A binder at this site faced a mixed chemical problem: it had to cover exposed hydrophobic side chains on a largely helical surface while accommodating the acidic groups scattered among them. The target was a carrier domain-containing protein from Alkalilimnicola ehrlichii, possibly just one domain of it, and the binder was a nanobody.

Target sequence: MYVAPRNPTEERIAALWQELLNVEKVGVYDNFFQVGGNSLIASRLLYRIHDVFEVELPLSQLFEATTVAAIAEMVEEQILREVDALSEHEAEALVD

Starting nanobody: EVQLVESGGGLVQAGGSLRLSCVASGIVSRINSAAWYRQPPGNERDWVATIIFNFGRYADSVKGRFTVSRDNAKNTLYLQMNSLEPEDTATYYCWDRRRKIWGQGTLVTVSS

The two are predicted to dock like this:
């Protein structure tokens, strides 16, 4: 059953799938590999995720999270880890 | 070369509000991860807020009064500052995390 994106993270990831897989409609529980995904497209998706969200995710995690919903959760968890890690001390170290 | 330019600073009375902007110039598609810092006169640069995508964190001293946001259609970051206090007087800087660059700063002075 089709479930539309429910939050901005899912919306953005679904849009990336639509673009990369050339499909008009992506439900958040659709399986990436069952709707035309493969390892090459997964690598391009990872690049786009890194570019859009500016977080670092390994390709292996993408193979474990095969739906928009699962990827969105993984992305949000990484964002929260990285936001929590930023501080006046960390930012000062990055400038140096 | 990419440059960040802050604006919106000025003199405001305690209890007032200001909205700061940080605009990226050059070849930049978006600013998705960034932070606001401030440097009170004669003091160190202090962290104020961070935003990555749609998620933000705030220093305890500004939580509930300041809001960081981003205009997805433009390369612009905002810091909405409400209920300003004299202790908020500082030069405010934006910082682009991905590119590791600072803006020039915009002075905010809060008078009693």
């Amino acid at each position: 059953m089709y479930v539309a994106p429910r939050n901005p993270t899912e919306e953005r990831i679904a849009a990336l799938w639509q673009e990369l897989l050339n499909v008009e409609k992506v439900g958040v529980y659709d399986n990436f590999f069952q709707v035309g995904g493969n390892s090459l497209i997964a690598s391009r998706l990872l690049y786009r995720i890194h570019d859009v969200f500016e977080v670092e995710l390994p390709l292996s995690q993408l193979f474990e999270a095969t739906t928009v919903a699962a990827i969105a959760e993984m992305v949000e968890e990484q964002i929260l880890r990285e936001v929590d890690a930023l501080s006046e001390h960390e930012a000062e170290a990055l400038v140096d | 070369e990419v440059q960040l330019v802050e604006s919106g600073g000025g003199l405001v009375q305690a209890g007032g509000s200001l909205r700061l902007s940080c605009v990226a110039s050059g070849i930049v598609s978006r600013i998705n991860s960034a932070a606001w810092y401030r440097q009170p006169p004669g003091n160190e640069r202090d962290w104020v807020a961070t935003i990555i995508f749609n998620f933000g964190r705030y220093a305890d001293s500004v939580k509930g009064r300041f809001t960081v946001s981003r205009d997805n259609a433009k390369n612009t970051l905002y810091l909405q500052m409400n209920s300003l206090e004299p202790e908020d007087t500082a030069t405010y800087y934006c910082w682009d995390r991905r590119r590791k660059i600072w803006g020039q700063g915009t002075l905010v002075t809060v008078s009693s």

All structures and effects on binding described here came from computational prediction, not from experiments. Residues are numbered sequentially along each chain, without an antibody numbering scheme. Each variant was built on and compared with the parent, the best design up to that point.

## Position 32

With leucine in place of the binder's Asn32, in CDR1, predicted affinity was lower. The asparagine had packed against target Glu54 and hydrogen-bonded to the backbone of target Val52. Leucine kept the packing but had no polar group for the bond, a loss that a new salt bridge from binder Arg30 to target Asp51 apparently did not offset.

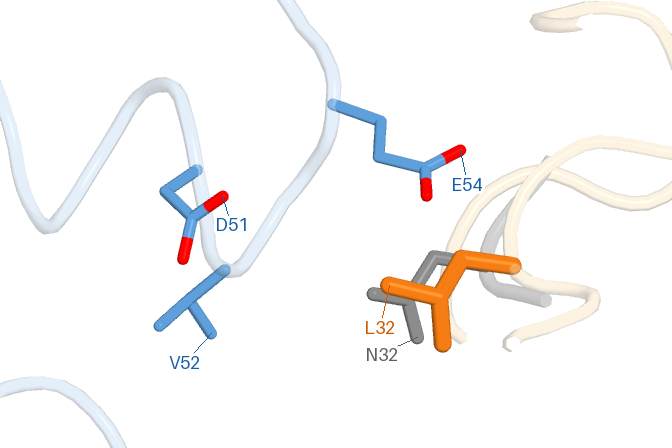
Leucine in place of Asn32 near target Asp51, Val52 and Glu54, with the old side chain gray, the new one orange and target residues blue. Here and below, any dashes link polar atoms that lie close in one sampled model; some don't hold up in repeat predictions, and the text doesn't count them.

## Positions 53, 55 and 97

Tryptophan in place of Phe53, leucine in place of Phe55 and serine in place of Arg97 were together predicted to be neutral, so the parent stayed. In CDR2, the tryptophan gained a hydrogen bond to target Thr9, while leucine preserved packing on target Glu76, Ile79 and Leu80. In CDR3, serine gave up the arginine's salt bridge to target Glu82 and its bond to the Glu54 backbone. Gains and losses may have cancelled.

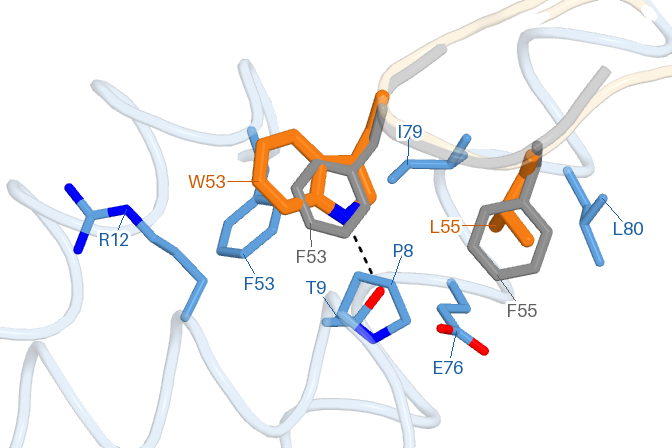
Tryptophan in place of Phe53 and leucine in place of Phe55, with target Thr9, Arg12, Phe53, Ile79 and Leu80.

## Positions 53, 55 and 57

A variant with methionine in place of Phe53, tyrosine in place of Phe55 and lysine in place of Arg57 ranked far worse. The original CDR2 residues had covered a hydrophobic stretch including target Ile79, Leu80 and Val83. No reliable binding arrangement emerged, and these conservative-looking mutations could not be judged separately.

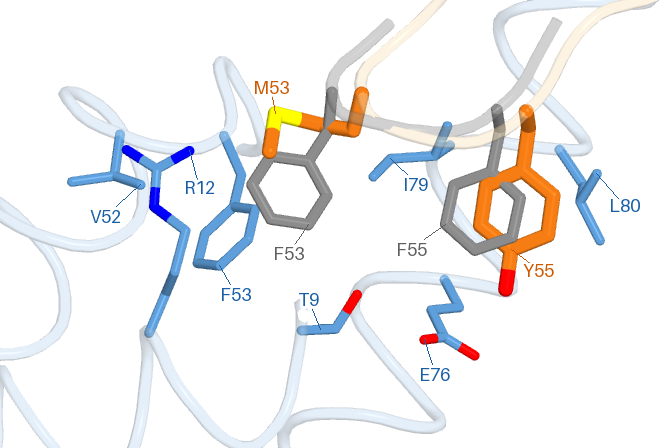
Tyrosine in place of Phe55 and methionine in place of Phe53, with target Phe53, Glu76, Ile79 and Leu80.

## Position 54

Tyrosine in place of Asn54, in CDR2, was expected to reduce affinity. The ring packed on target Pro8, which asparagine had only grazed, and binder Trp95 gained contact with target Glu90. However, binder Arg98 lost its salt bridge to target Asp51. The contacts did not clearly explain the net decline.

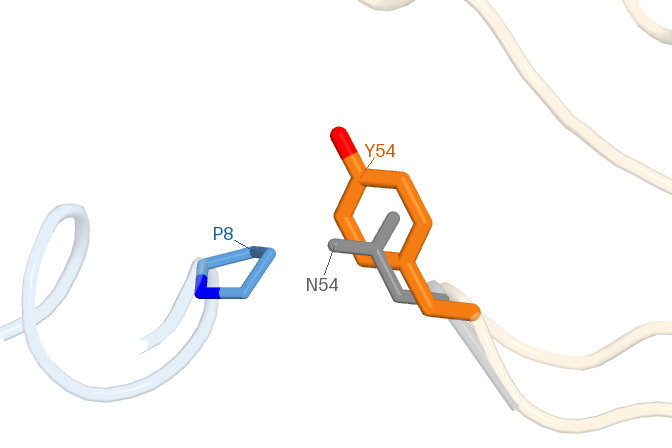
Tyrosine in place of Asn54, beside target Pro8.

## Position 97

Computed binding went down with glycine in place of Arg97. The arginine had paired with target Glu82, bonded to the Glu54 backbone and rested against Leu86; glycine made no lasting contact. The Arg98 bridge to target Asp51 also disappeared. Serine here had been tolerated, perhaps because its companion mutations compensated or because glycine additionally loosened the loop.

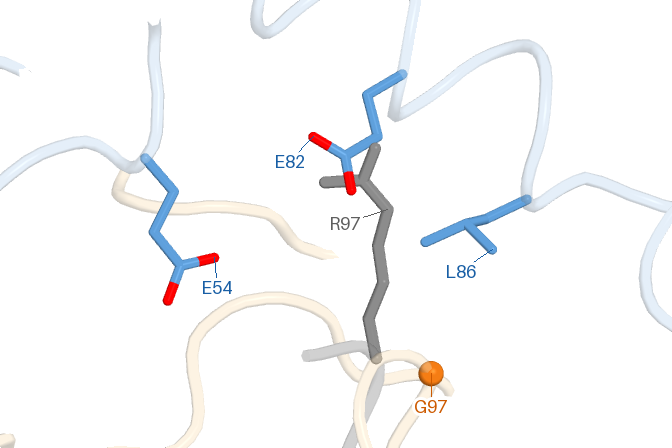
Glycine in place of Arg97, with target Glu54, Glu82 and Leu86.

## Position 52

Asparagine in place of Ile52, in CDR2, was predicted to be deleterious. Isoleucine had packed against target Ile79, Glu82 and Val83, whereas asparagine reached only Ile79. Binder Phe53 also lost contact with Ile79. A polar amide probably filled this mostly hydrophobic spot poorly.

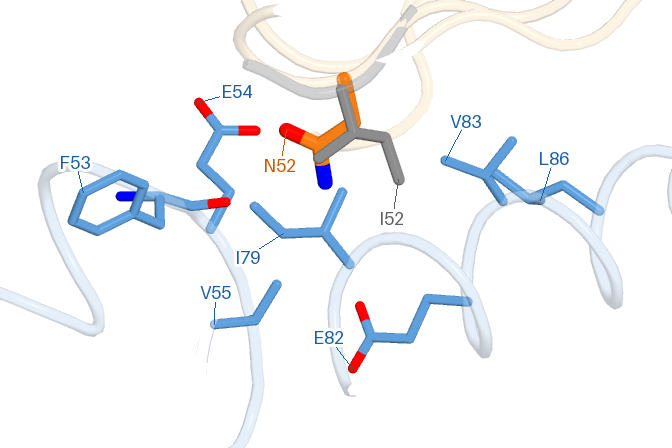
Asparagine in place of Ile52, with target Ile79, Glu82, Val83 and Leu86.

## Position 57

The variant with threonine in place of Arg57 ranked worse. Arginine had laid its long side chain on target Val83 and formed a salt bridge with Asp84. Threonine, short and uncharged, seemed unlikely to do both, although the modelled complex was too uncertain to show its contacts.

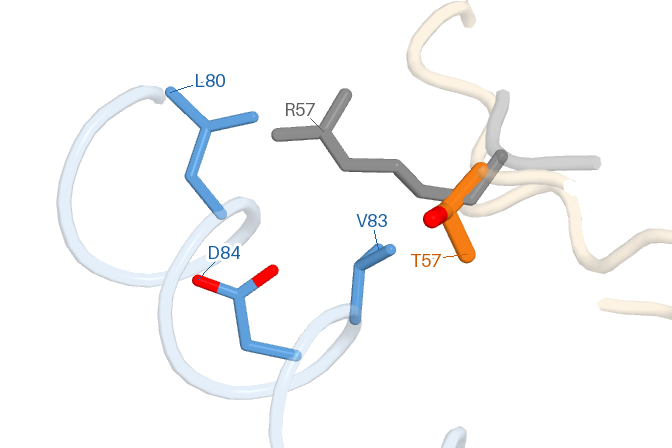
Threonine in place of Arg57, with target Leu80, Val83 and Asp84.

## Position 33

Putting tyrosine in place of Ser33, in CDR1, made predicted affinity much lower. Serine had sat against target Glu54, hydrogen-bonding through both backbone and side chain. The variant could not be placed on the target with confidence, plausibly because the ring was too bulky for that space.

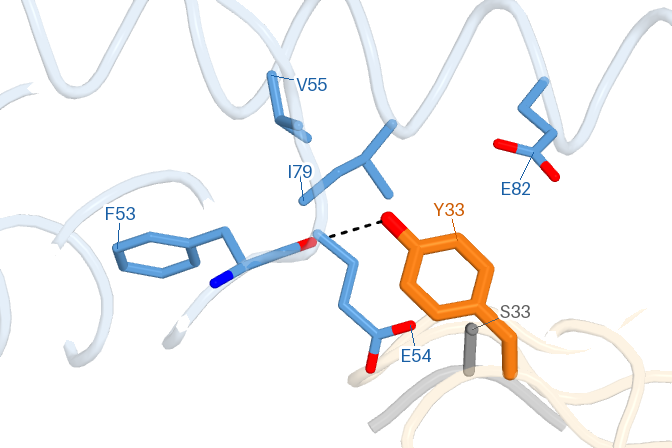
Tyrosine in place of Ser33, with target Phe53, Glu54 and Glu82.

## Position 52 again

Valine in place of Ile52 was expected to reduce affinity. It still packed on target Ile79 and Val83 but no longer reached Glu82. Binder Arg97 lost its bridge to that glutamate, and Ser33 lost a bond to target Glu54. Together with the asparagine result, this suggested that the position needed isoleucine's reach as well as its hydrophobicity.

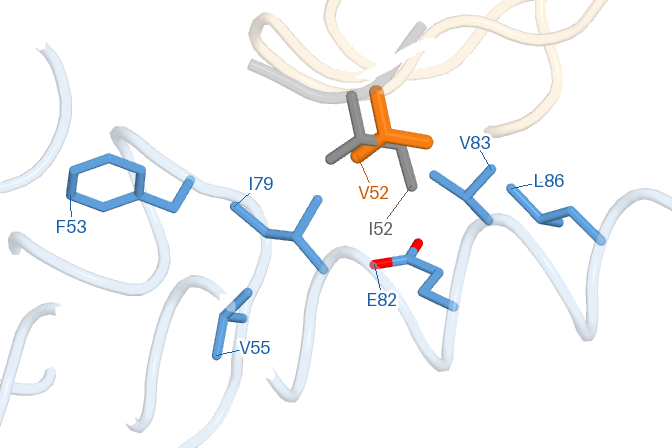
Valine in place of Ile52, with target Ile79, Glu82 and Val83.

## Position 53

With asparagine in place of the binder's Phe53, computed binding went down. The ring had packed on target Pro8, Thr9, Phe53 and Ile79. Asparagine kept the latter pair and bonded to the target Phe53 backbone, but the nanobody shifted, and its Arg98 lost the bridge to target Asp51. New polar contacts apparently could not replace broad aromatic coverage.

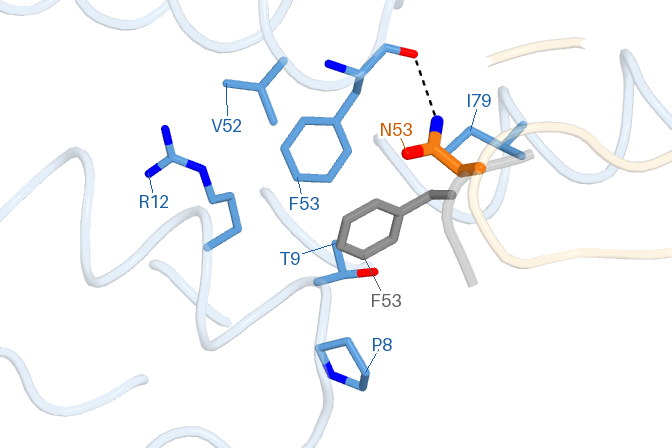
Asparagine in place of binder Phe53, with target Pro8, Thr9, Phe53 and Ile79.

## Position 55

Serine in place of Phe55 was predicted to be strongly deleterious. The ring had covered target Glu76, Ile79 and Leu80, and without it no dependable complex was modelled. Since leucine had preserved those contacts in an earlier combination, hydrophobic bulk probably mattered more than aromaticity.

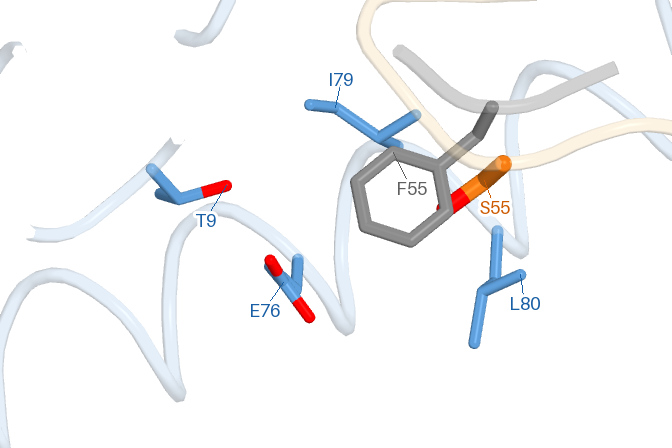
Serine in place of Phe55, with target Glu76, Ile79 and Leu80.

## Position 95

Leucine in place of Trp95, in CDR3, ranked worse. Both side chains packed on target Leu94, but contacts vanished elsewhere: binder Thr50 left target Leu86, binder Phe53 left Ile79, and Ser33 lost a bond to Glu54. The larger ring may have helped seat the whole nanobody.

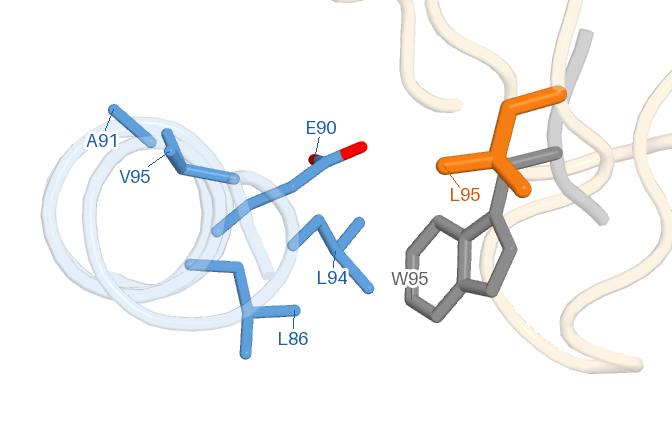
Leucine in place of Trp95, with target Leu86, Glu90, Ala91 and Leu94.

## Position 99

Asparagine in place of Arg99, in CDR3, was expected to enhance affinity, and this variant became the parent. Neither residue touched the target consistently, so the effect was presumably indirect. Binder Arg30 moved away from the like-charged target Arg12, bonded to the backbones of Asp51 and Val52, and formed a salt bridge with Glu54. Meanwhile, binder Tyr37 lost its packing on target Ala91.

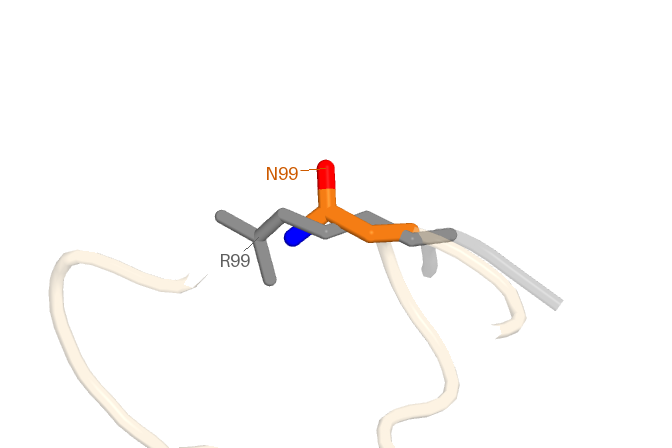
Asparagine in place of Arg99, with no target residue near enough to draw.

## Positions 53, 54 and 56

Computed binding went up sharply with tryptophan in place of Phe53, tyrosine in place of Asn54 and proline in place of Gly56, and all were carried forward. Tryptophan retained the phenylalanine's contacts, added packing on target Arg12 and hydrogen-bonded to Thr9. Tyrosine packed on target Pro8. Proline had no persistent contact but may have stiffened CDR2. Binder Ser33 and Arg30 lost their polar links to target Glu54.

No single mutation could take the credit. Tyrosine alone had ranked worse in the earlier parent, and tryptophan had been part of a neutral combination, so context seemed to matter.

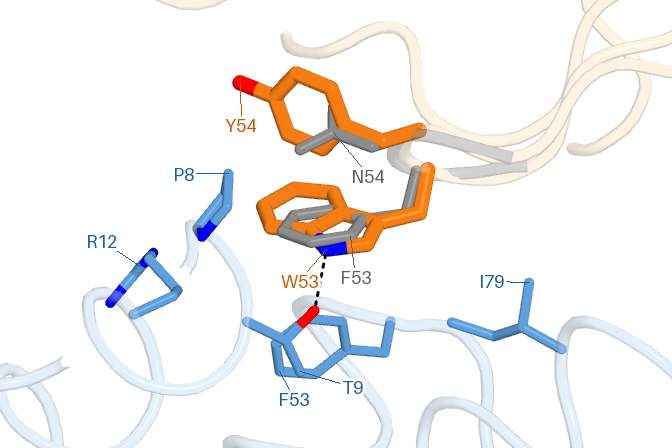
Tryptophan in place of Phe53 and tyrosine in place of Asn54, with target Pro8, Thr9, Arg12, Phe53 and Ile79.

## Position 30

Predicted affinity was higher with tyrosine in place of Arg30, in CDR1, making this the new parent. In the preceding design, the arginine had formed a salt bridge and a backbone hydrogen bond with target Asp51, but had again lain close to target Arg12. Tyrosine merely brushed target Val52. Relief of charge repulsion may therefore have outweighed the lost bonds.

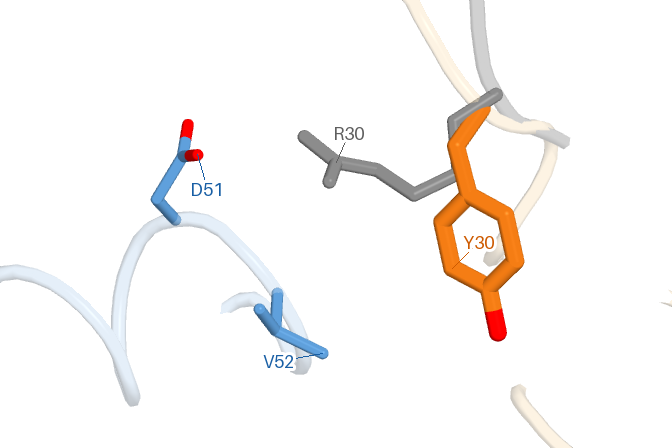
Tyrosine in place of Arg30, with target Asp51 and Val52.

## Positions 54, 55 and 98

Arginine in place of Tyr54, aspartate in place of Phe55 and glutamate in place of Arg98 together ranked far worse and were not kept. No trustworthy pose remained. In the parent's geometry, arginine would have replaced a ring on target Pro8, aspartate would have faced Ile79 and Leu80, and glutamate would have met Arg98's acidic partner, Asp51. Any of these could have contributed.

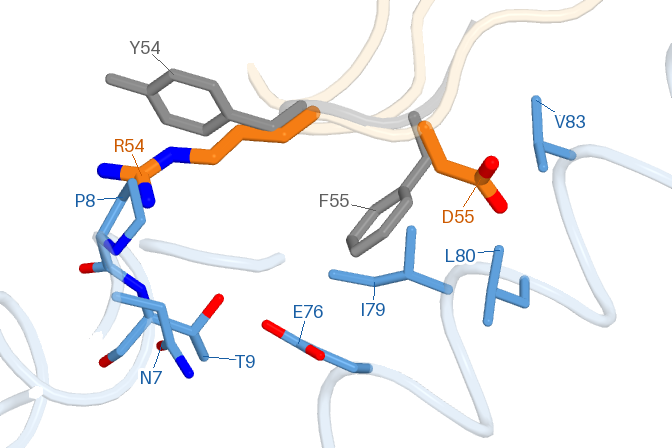
Aspartate in place of Phe55 and arginine in place of Tyr54, overlaid on the parent's pose near target Pro8, Glu76, Ile79 and Leu80.

## What the predictions favored

The best design carried Tyr30, Trp53, Tyr54, Pro56 and Asn99. It ranked far better than the start, with a confidently predicted interface.

Final nanobody: EVQLVESGGGLVQAGGSLRLSCVASGIVSYINSAAWYRQPPGNERDWVATIIWYFPRYADSVKGRFTVSRDNAKNTLYLQMNSLEPEDTATYYCWDRRNKIWGQGTLVTVSS

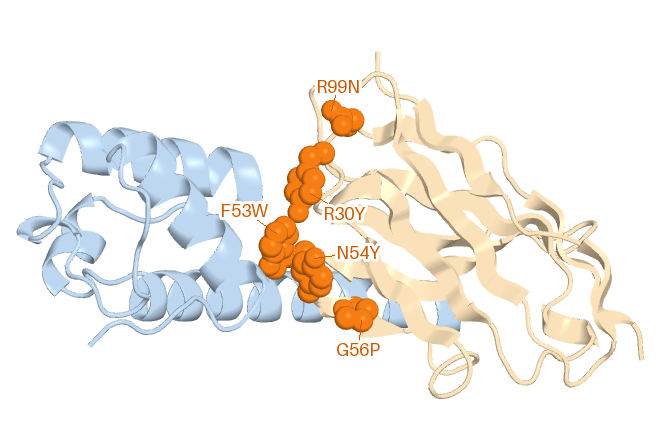
The final complex, with the target pale blue, the binder pale orange and side chains that differ from the start as orange spheres.

The predictions favored a hydrophobic CDR2 core: isoleucine at binder position 52 against target Ile79, Glu82 and Val83, a large aromatic at 53 between target Pro8 and Ile79, and a bulky nonpolar residue at 55 over Ile79 and Leu80. Tyr54 and Pro56 were supported only in combination with Trp53. Binder framework residues Tyr37, Asp46, Trp47 and Thr50 extended coverage from target Leu86 to Leu94.

Around that core, the preferred design paired binder Arg57, Arg97 and Arg98 with target Asp84, Glu82 and Asp51, respectively, and kept a hydrogen-bonding asparagine at 32 beside target Phe53 and Glu54. A small residue at 33 and tryptophan at 95 were also favored when tested, though neither was a main contact in the final complex.

The predictions argued against shrinking the core residues or making them polar, and against adding bulk at 33. Despite the target's acidity, they also favored uncharged residues at binder positions 30 and 99, suggesting that positive charge was best avoided near target Arg12 or where it had no partner.